A proline sits in a surface loop of a glutaredoxin-like protein from Glomeromycetes, with a phenylalanine beside it and a helix rich in charged residues nearby. This patch is the site for our 120-residue nanobody. All structures and binding effects described here are computed, and none is measured.

Target sequence: MSTPSMRRILLTLFTSKSCSLCVDAKNVIGHIPFDFEQKDVKAPENLNWFEMYKYDIPVLHLNDQFILKHRIEQDELEKILRKFKETGIVDQKK

Starting nanobody: QVQLVESGGGLVQPGGSLRLSCAASGFTLSNYVTSWVRQAPGEGFEWVSSISNSGVIFDGDSAKGRFTTSRDDAKNTLYLQMSNLQPEDTGVYYCATRQGRGGGHGSASWGQGTQVTVSS

Modelled complex:
């Protein structure tokens, strides 16, 4: 049995419908080799996320930790992902 | 028509090296994310490595320290340089490119694969 990966990547994109920046973020993620989950912040089960992120959409988490918001740039995402794979550190942008 | 053709596989002794190539036609390889994936006999697919459209490389656990992925944009070709090969590296190696939208929803194009056999 092969050894499982020690640094699993789970991306979560917080979105809403009719969001052009969210479309742009999905296109960025489509050019890197990792899948993502989506959470619609306007869905009833996501009221906590709506209250937290309503002015920041889209928001992207890596392994349940905030990394990027609003205008998600591929070069910044790639740097964060490379650092995480190499070190295990989630470099949260300030 | 979109095509990916892998080559460079073969029989090699443990500790040996091979360079695999994946020649793309009908599309520009650097516009997409492209991956090396392998399948051992009777096993599922295992991710080996990927290169983003911008050229950033992500390695799977099996590639760590032994395999190098590169892309030659002028030749529209992806490479996998494998070193220190071991019997567990035996399998069919495929290149695959995702041409759909982000989030993994979209069709992937796969090559036919190239056989790598590591045996003494």
């Amino acid at each position: 049995m092969s050894t499982p990966s020690m640094r699993r990547i789970l991306l979560t994109l917080f979105t809403s419908k009719s969001c052009s920046l969210c479309v742009d973020a999905k296109n960025v993620i489509g050019h890197i080799p990792f899948d993502f989950e989506q959470k619609d912040v306007k869905a009833p089960e996501n009221l906590n996320w709506f209250e937290m992120y309503k002015y920041d959409i889209p928001v992207l988490h890596l392994n349940d930790q905030f990394i990027l918001k609003h205008r998600i740039e591929q070069d910044e995402l790639e740097k964060i992902l490379r650092k995480f794979k190499e070190t295990g550190i989630v470099d949260q942008k300030k | 028509q979109v095509q990916l053709v892998e080559s460079g596989g073969g029989l090699v002794q443990p500790g040996g090296s091979l360079r695999l190539s994946c020649a793309a036609s009908g599309f520009t390889l650097s516009n997409y994310v492209t991956s090396w994936v392998r399948q051992a006999p009777g096993e599922g697919f295992e991710w080996v490595s990927s290169i983003s459209n911008s050229g950033v490389i992500f390695d799977g656990d099996s590639a760590k320290g032994r395999f190098t992925t590169s892309r030659d944009d002028a030749k529209n070709t992806l490479y996998l340089q494998m070193s220190n090969l071991q019997p567990e590296d035996t399998g069919v190696y495929y290149c695959a490119t995702r041409q759909g939208r982000g989030g993994g929803h979209g069709s992937a194009s796969w090559g036919q694969g190239t056989q790598v056999t590591v045996s003494s």

Numbering runs sequentially along each chain, without an antibody scheme. Each step alters the incumbent, the best nanobody so far.

## Step 1: Position 102

Problem: In the nanobody's CDR3 loop, Gly102 grazes target Lys26, Ile29, Gly30 and Phe36. Does Gly102→Ser make a stronger or weaker binder?

Solution: Neither; predicted binding is comparable, and the incumbent stays. Serine only brushes target Lys26 and Asn27, apparently adding little.

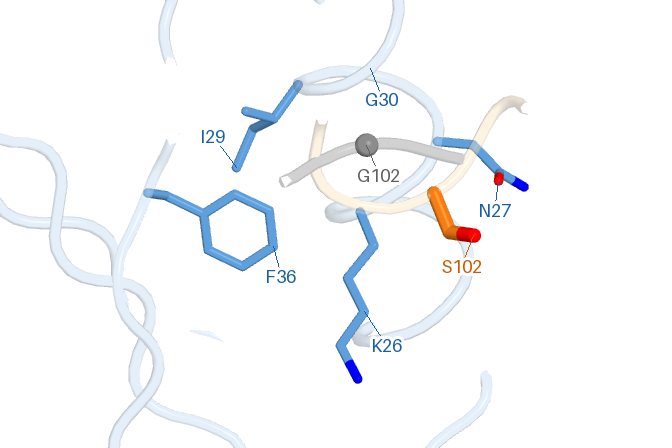
Gly102→Ser, with the old residue gray, the new orange, and target Lys26, Asn27, Ile29, Gly30 and Phe36 blue. Here and below, any dashes link polar atoms that lie close in one sampled model; the description keeps to bonds found in a majority of the models.

## Step 2: Isoleucine and proline

Problem: CDR2's Val56 rests against target Glu78 and Arg82, while CDR3's Gly103 skims target Asp35 and Phe36. Would binding suffer with Val56→Ile and Gly103→Pro?

Solution: Yes, predicted binding suffers. No reliable pose emerges to tell us whether extra bulk or a stiffer backbone is responsible.

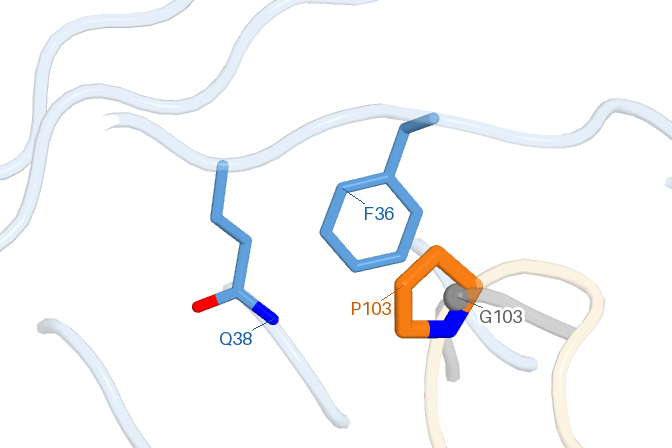
Gly103→Pro with target Phe36 and Gln38.

## Step 3: Mostly CDR2

Problem: CDR2's Ser50 meets target Pro33, Asn53 hydrogen-bonds to target His31 and Gln74, and Ser54 to target Glu78. Do Ser50→Val, Asn53→Gly and Ser54→Asn, plus CDR3's Gly103→Ser, compromise recognition?

Solution: Yes, predicted recognition is badly compromised. Lost hydrogen bonds are a plausible cause, but the pose is too uncertain to tell.

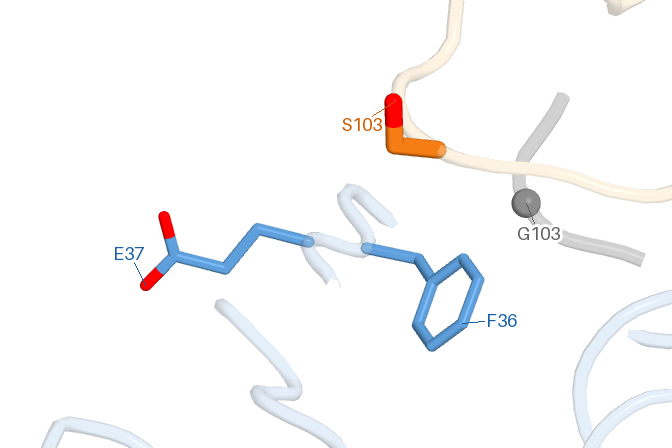
Gly103→Ser with target Phe36 and Glu37.

## Step 4: Across two loops

Problem: CDR2's Phe58 nestles among target Pro33, Phe34, Leu81 and Arg82, and CDR3's Arg101 hydrogen-bonds to target Asn27. Do Ser54→Asn, Phe58→Val, Arg101→Gln and Gly102→Pro reduce binding?

Solution: Yes, predicted binding falls sharply, leaving no dependable pose. Valine probably cannot fill the ring's space, though any of the four may contribute.

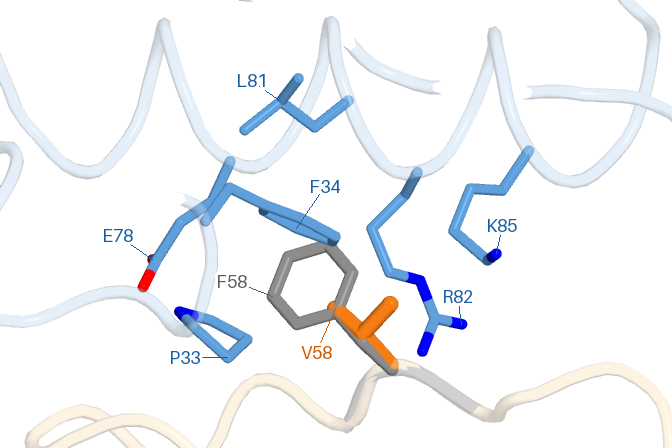
Phe58→Val laid onto the earlier pose, among target Pro33, Phe34, Leu81 and Arg82.

## Step 5: Tyrosines and a lysine

Problem: CDR1's Val33 lies against target His31, Ile32 and Pro33, and CDR3's Gly104 grazes target Asp35. Do Val33→Tyr, Asn53→Tyr, Ser54→Lys and Gly104→Tyr strengthen or weaken the binder?

Solution: It is predicted to be far weaker and cannot be placed confidently. Three new rings may crowd the interface.

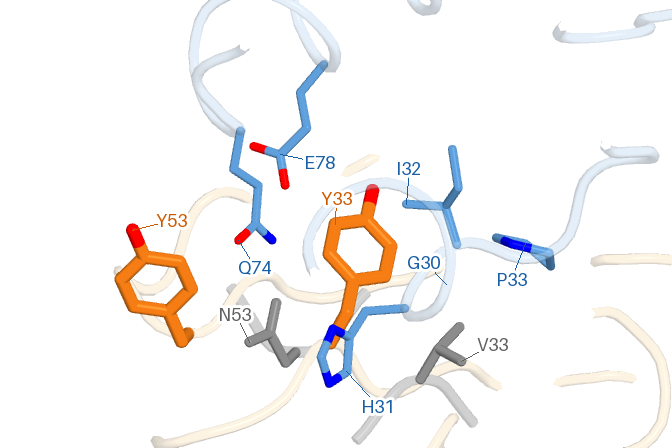
Val33→Tyr and Asn53→Tyr with target Gly30 through Pro33, Gln74 and Glu78.

## Step 6: Moving an arginine

Problem: Ser54 and Arg101 hydrogen-bond to target Glu78 and Asn27 respectively, while Gly102 and Gly104 make only glancing contact. Would binding suffer with Ser54→Arg, Arg101→Gln, Gly102→Ser and Gly104→Val?

Solution: No, predicted binding improves, and all four carry forward. Arg54 lies against target Gln74 and Gln101 against target Lys26. Ser102 and Val104 find no steady partner, and Asn53 loses its backbone bond to target His31. Arginine may suit the acidic stretch of the target's helix, but this step cannot assign credit.

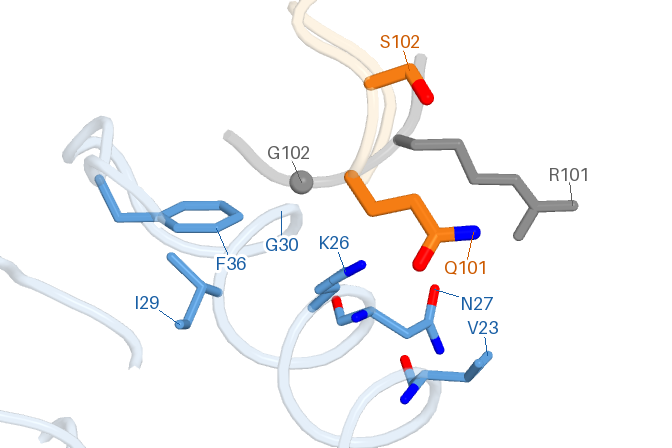
Arg101→Gln and Gly102→Ser with target residues including Lys26, Asn27 and Phe36.

## Step 7: Around the target loop

Problem: Ser50 and Phe58 touch target Pro33, and CDR2's Ser52 hydrogen-bonds to target Glu78. CDR3's Arg98 bonds to the target's Ile32 backbone and forms a salt bridge with its Asp35. Do Ser50→Tyr, Ser52→Ala, Phe58→Tyr and Arg98→Asn compromise recognition?

Solution: Yes, severely, in the prediction. Without a trustworthy pose, crowding and lost polar bonds remain guesses.

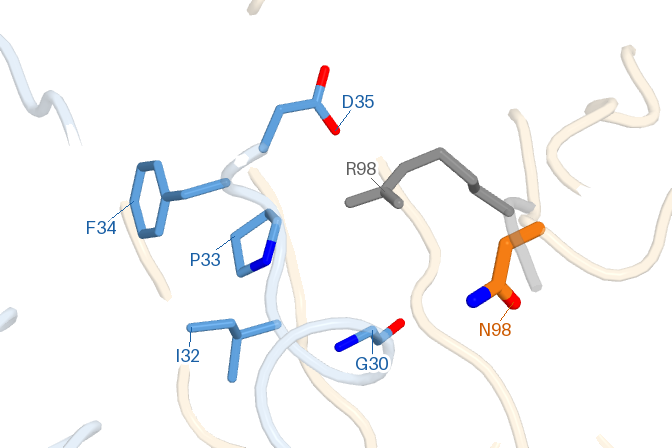
Arg98→Asn laid onto the earlier pose, with target Gly30 and Ile32 through Asp35.

## Step 8: Positions 54 and 99

Problem: Arg54 leans on target Gln74, while CDR3's Gln99 has no lasting target contact. Do Arg54→Ser and Gln99→Asn reduce binding?

Solution: Yes, predicted binding drops. Ser54 regains its hydrogen bond to target Glu78 and Asn99 stays unengaged, so suspicion falls on the missing arginine.

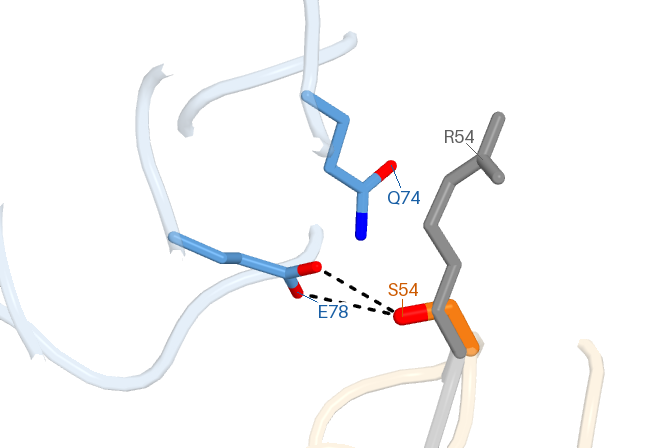
Arg54→Ser with target Gln74 and Glu78.

## Step 9: Position 54 alone

Problem: Starting again with Arg54 against target Gln74, does Arg54→Ser alone give a stronger or weaker binder?

Solution: Weaker, by prediction. Serine bonds to target Glu78, but Gln101 loses contact with target Lys26. Arginine itself therefore matters, probably through its reach and positive charge.

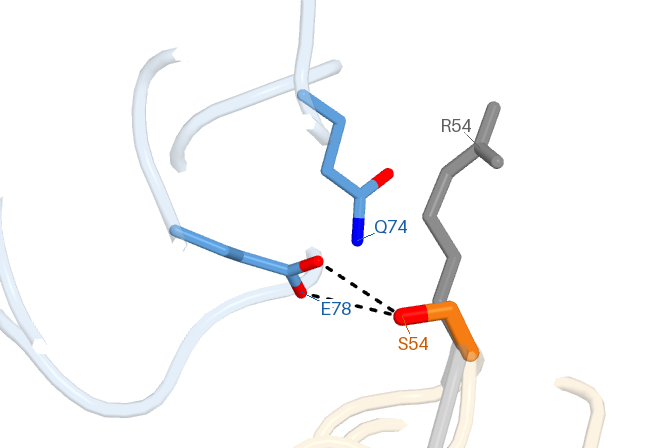
The lone Arg54→Ser substitution beside target Gln74 and Glu78.

## Step 10: Position 53

Problem: Asn53 rests on target His31 and hydrogen-bonds to target Gln74. Would binding suffer with Asn53→Gly?

Solution: Yes, predicted binding suffers greatly, and no convincing pose remains. Glycine removes the side chain and may loosen CDR2, which could also account for step 3.

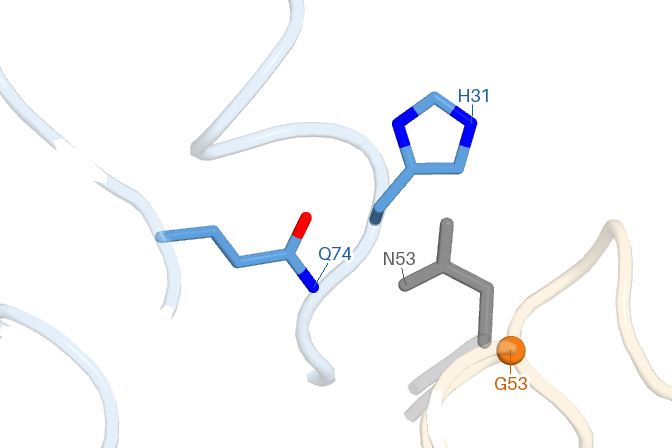
Asn53→Gly laid onto the earlier pose, with target His31 and Gln74.

## Step 11: One methyl group

Problem: Ser52 hydrogen-bonds to target Glu78. Does Ser52→Thr compromise recognition?

Solution: No, predicted recognition improves greatly, making this the incumbent. Thr52 keeps the bond, while Arg54 gains contact with target Asp75 and Glu78. Threonine's branched side chain may steady CDR2, settling the arginine against those acids.

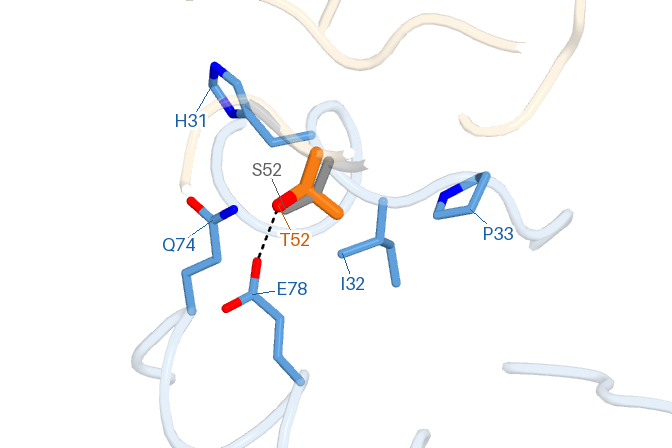
Ser52→Thr with target His31, Ile32, Pro33, Gln74 and Glu78.

## Step 12: Two smaller residues

Problem: In CDR2, Ser50 sits against target Pro33 and Asp59 brushes target Lys85. Do Ser50→Gly and Asp59→Ser reduce binding?

Solution: Yes, predicted binding falls steeply. Ser59's backbone bonds to target Lys85, and framework residues Trp47 and Asp61 gain contacts. However, Gly50 scarcely reaches target Pro33, and Arg54 leaves target Asp75. Those losses may outweigh the gains, though neither substitution is tested alone.

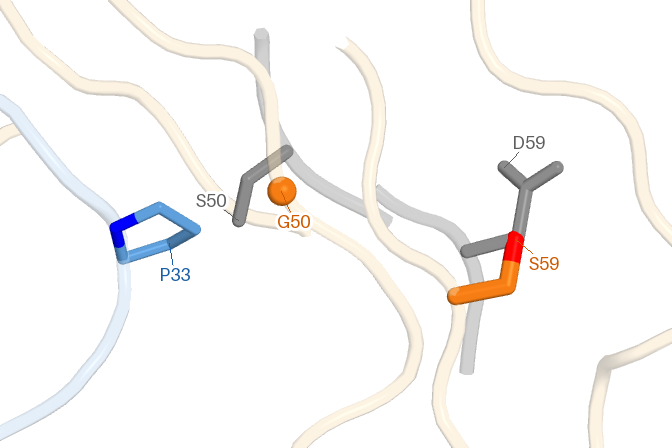
Asp59→Ser and Ser50→Gly with target Pro33.

## Step 13: Four polar positions

Problem: Asn53 contacts target His31 and Gln74, and Arg54 forms a salt bridge with target Glu78. Gln101 meets target Lys26 and Asn27, while Ser102 skims target Gly30 and Phe36. Do Asn53→Thr, Arg54→His, Gln101→Trp and Ser102→Leu strengthen or weaken binding?

Solution: Predicted binding is far weaker. Thr53 keeps its partners, His54 hydrogen-bonds to target Asp75 and Glu78, and Thr52 and Arg98 gain contacts. But position 54's salt bridge disappears, and Trp101 and Leu102 have no steady partners. Either loss could contribute.

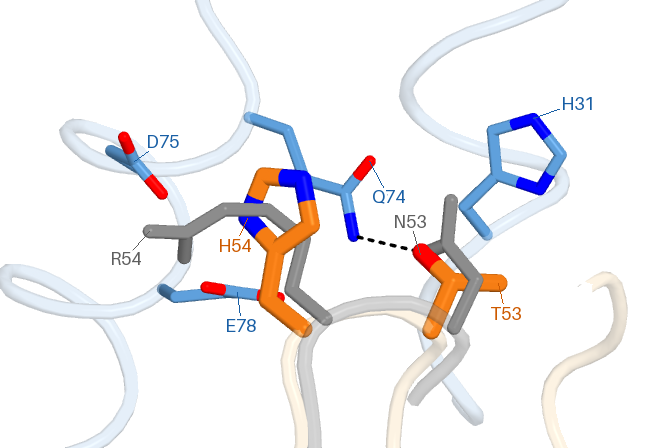
Arg54→His and Asn53→Thr with target His31, Gln74, Asp75 and Glu78.

## Step 14: Two charges in CDR3

Problem: Neither His105 nor Ala108 touches the target consistently. Would binding suffer with His105→Lys and Ala108→Asp?

Solution: No, predicted binding improves, and both join the incumbent. Neither new residue engages the target, yet Arg98 regains its salt bridge with target Asp35, and Ser102 hydrogen-bonds to that aspartate and the target's Phe34 backbone. The pair may act indirectly by reshaping CDR3.

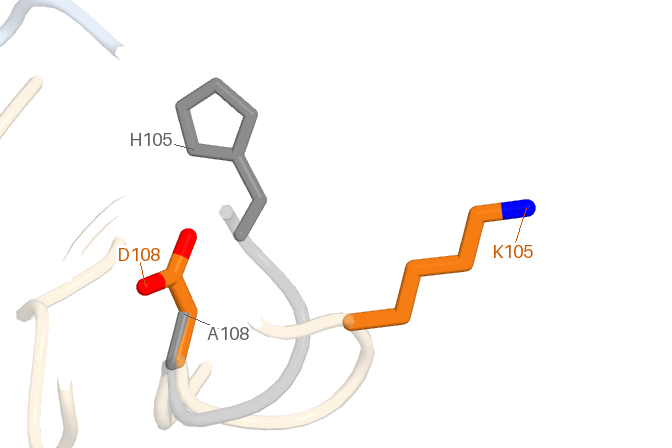
His105→Lys and Ala108→Asp, with the old binder laid onto the new pose and no target residue close enough to draw.

## Step 15: Positions 29 and 102

Problem: CDR1's Leu29 lacks a steady target partner, while Ser102 engages target Phe34, Asp35 and Phe36. Do Leu29→Phe and Ser102→Asp compromise recognition?

Solution: Yes, predicted recognition declines. Phe29 remains unengaged, Asp102 merely grazes target Lys26, Phe36 and Gln38, and Arg98 and Gly103 lose their bonds to target Asp35. Repulsion between the two aspartates is a likely cause.

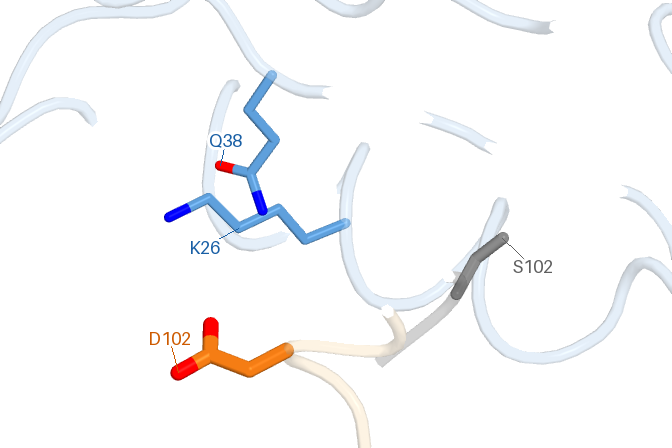
Ser102→Asp near target Lys26 and Gln38, with the old binder laid onto the new pose.

## Step 16: Tryptophan and arginine

Problem: Val33 fits against target His31, Ile32 and Pro33, and Gly103's backbone bonds to target Asp35. Do Val33→Trp and Gly103→Arg reduce binding?

Solution: Yes, predicted binding drops heavily, with no reliable pose. As in step 5, a ring at position 33 may not fit, though replacing glycine could also distort CDR3.

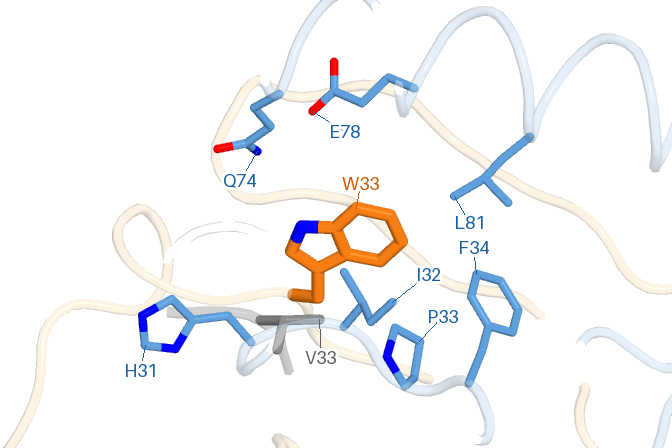
Val33→Trp with target His31 through Phe34, Gln74, Glu78 and Leu81.

## What this target wants

The best design comes from step 14, with a confidently modelled interface and far better predicted binding than the start. It carries Ser52→Thr, Ser54→Arg, Arg101→Gln, Gly102→Ser, Gly104→Val, His105→Lys and Ala108→Asp.

Final nanobody: QVQLVESGGGLVQPGGSLRLSCAASGFTLSNYVTSWVRQAPGEGFEWVSSITNRGVIFDGDSAKGRFTTSRDDAKNTLYLQMSNLQPEDTGVYYCATRQGQSGVKGSDSWGQGTQVTVSS

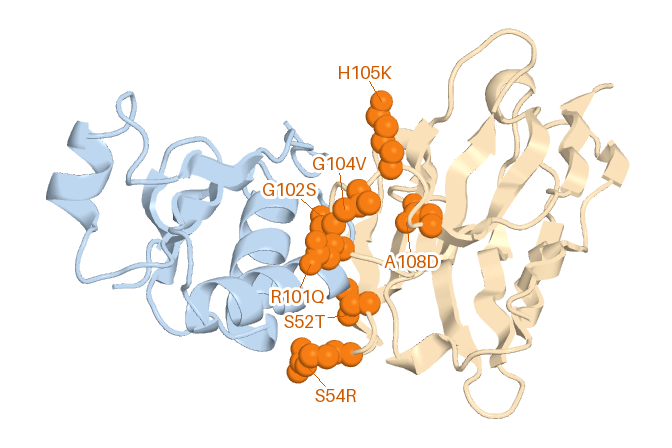
The final complex, with the target pale blue, the binder pale orange and side chains that differ from the start as orange spheres.

The predictions most clearly favor three neighbors in CDR2, each supported by a single substitution. Thr52 offers target Glu78 a hydroxyl, Asn53 links target His31 and Gln74, and Arg54 lays a long, positive side chain along target Asp75 and Glu78.

Evidence elsewhere comes mostly from grouped substitutions. Around target Pro33 and Phe34, the favored design keeps compact Val33 and Ser50 alongside aromatic Trp47 and Phe58. It meets target Asp35 with positive Arg98, small polar Ser102 and the Gly103 backbone, perhaps supported from a distance by Lys105 and Asp108.

The predictions argue against glycine at nanobody position 53 and serine at 54. More tentatively, they disfavor large rings at 33, replacing Ser50, shrinking Phe58, and placing a negative charge near target Asp35.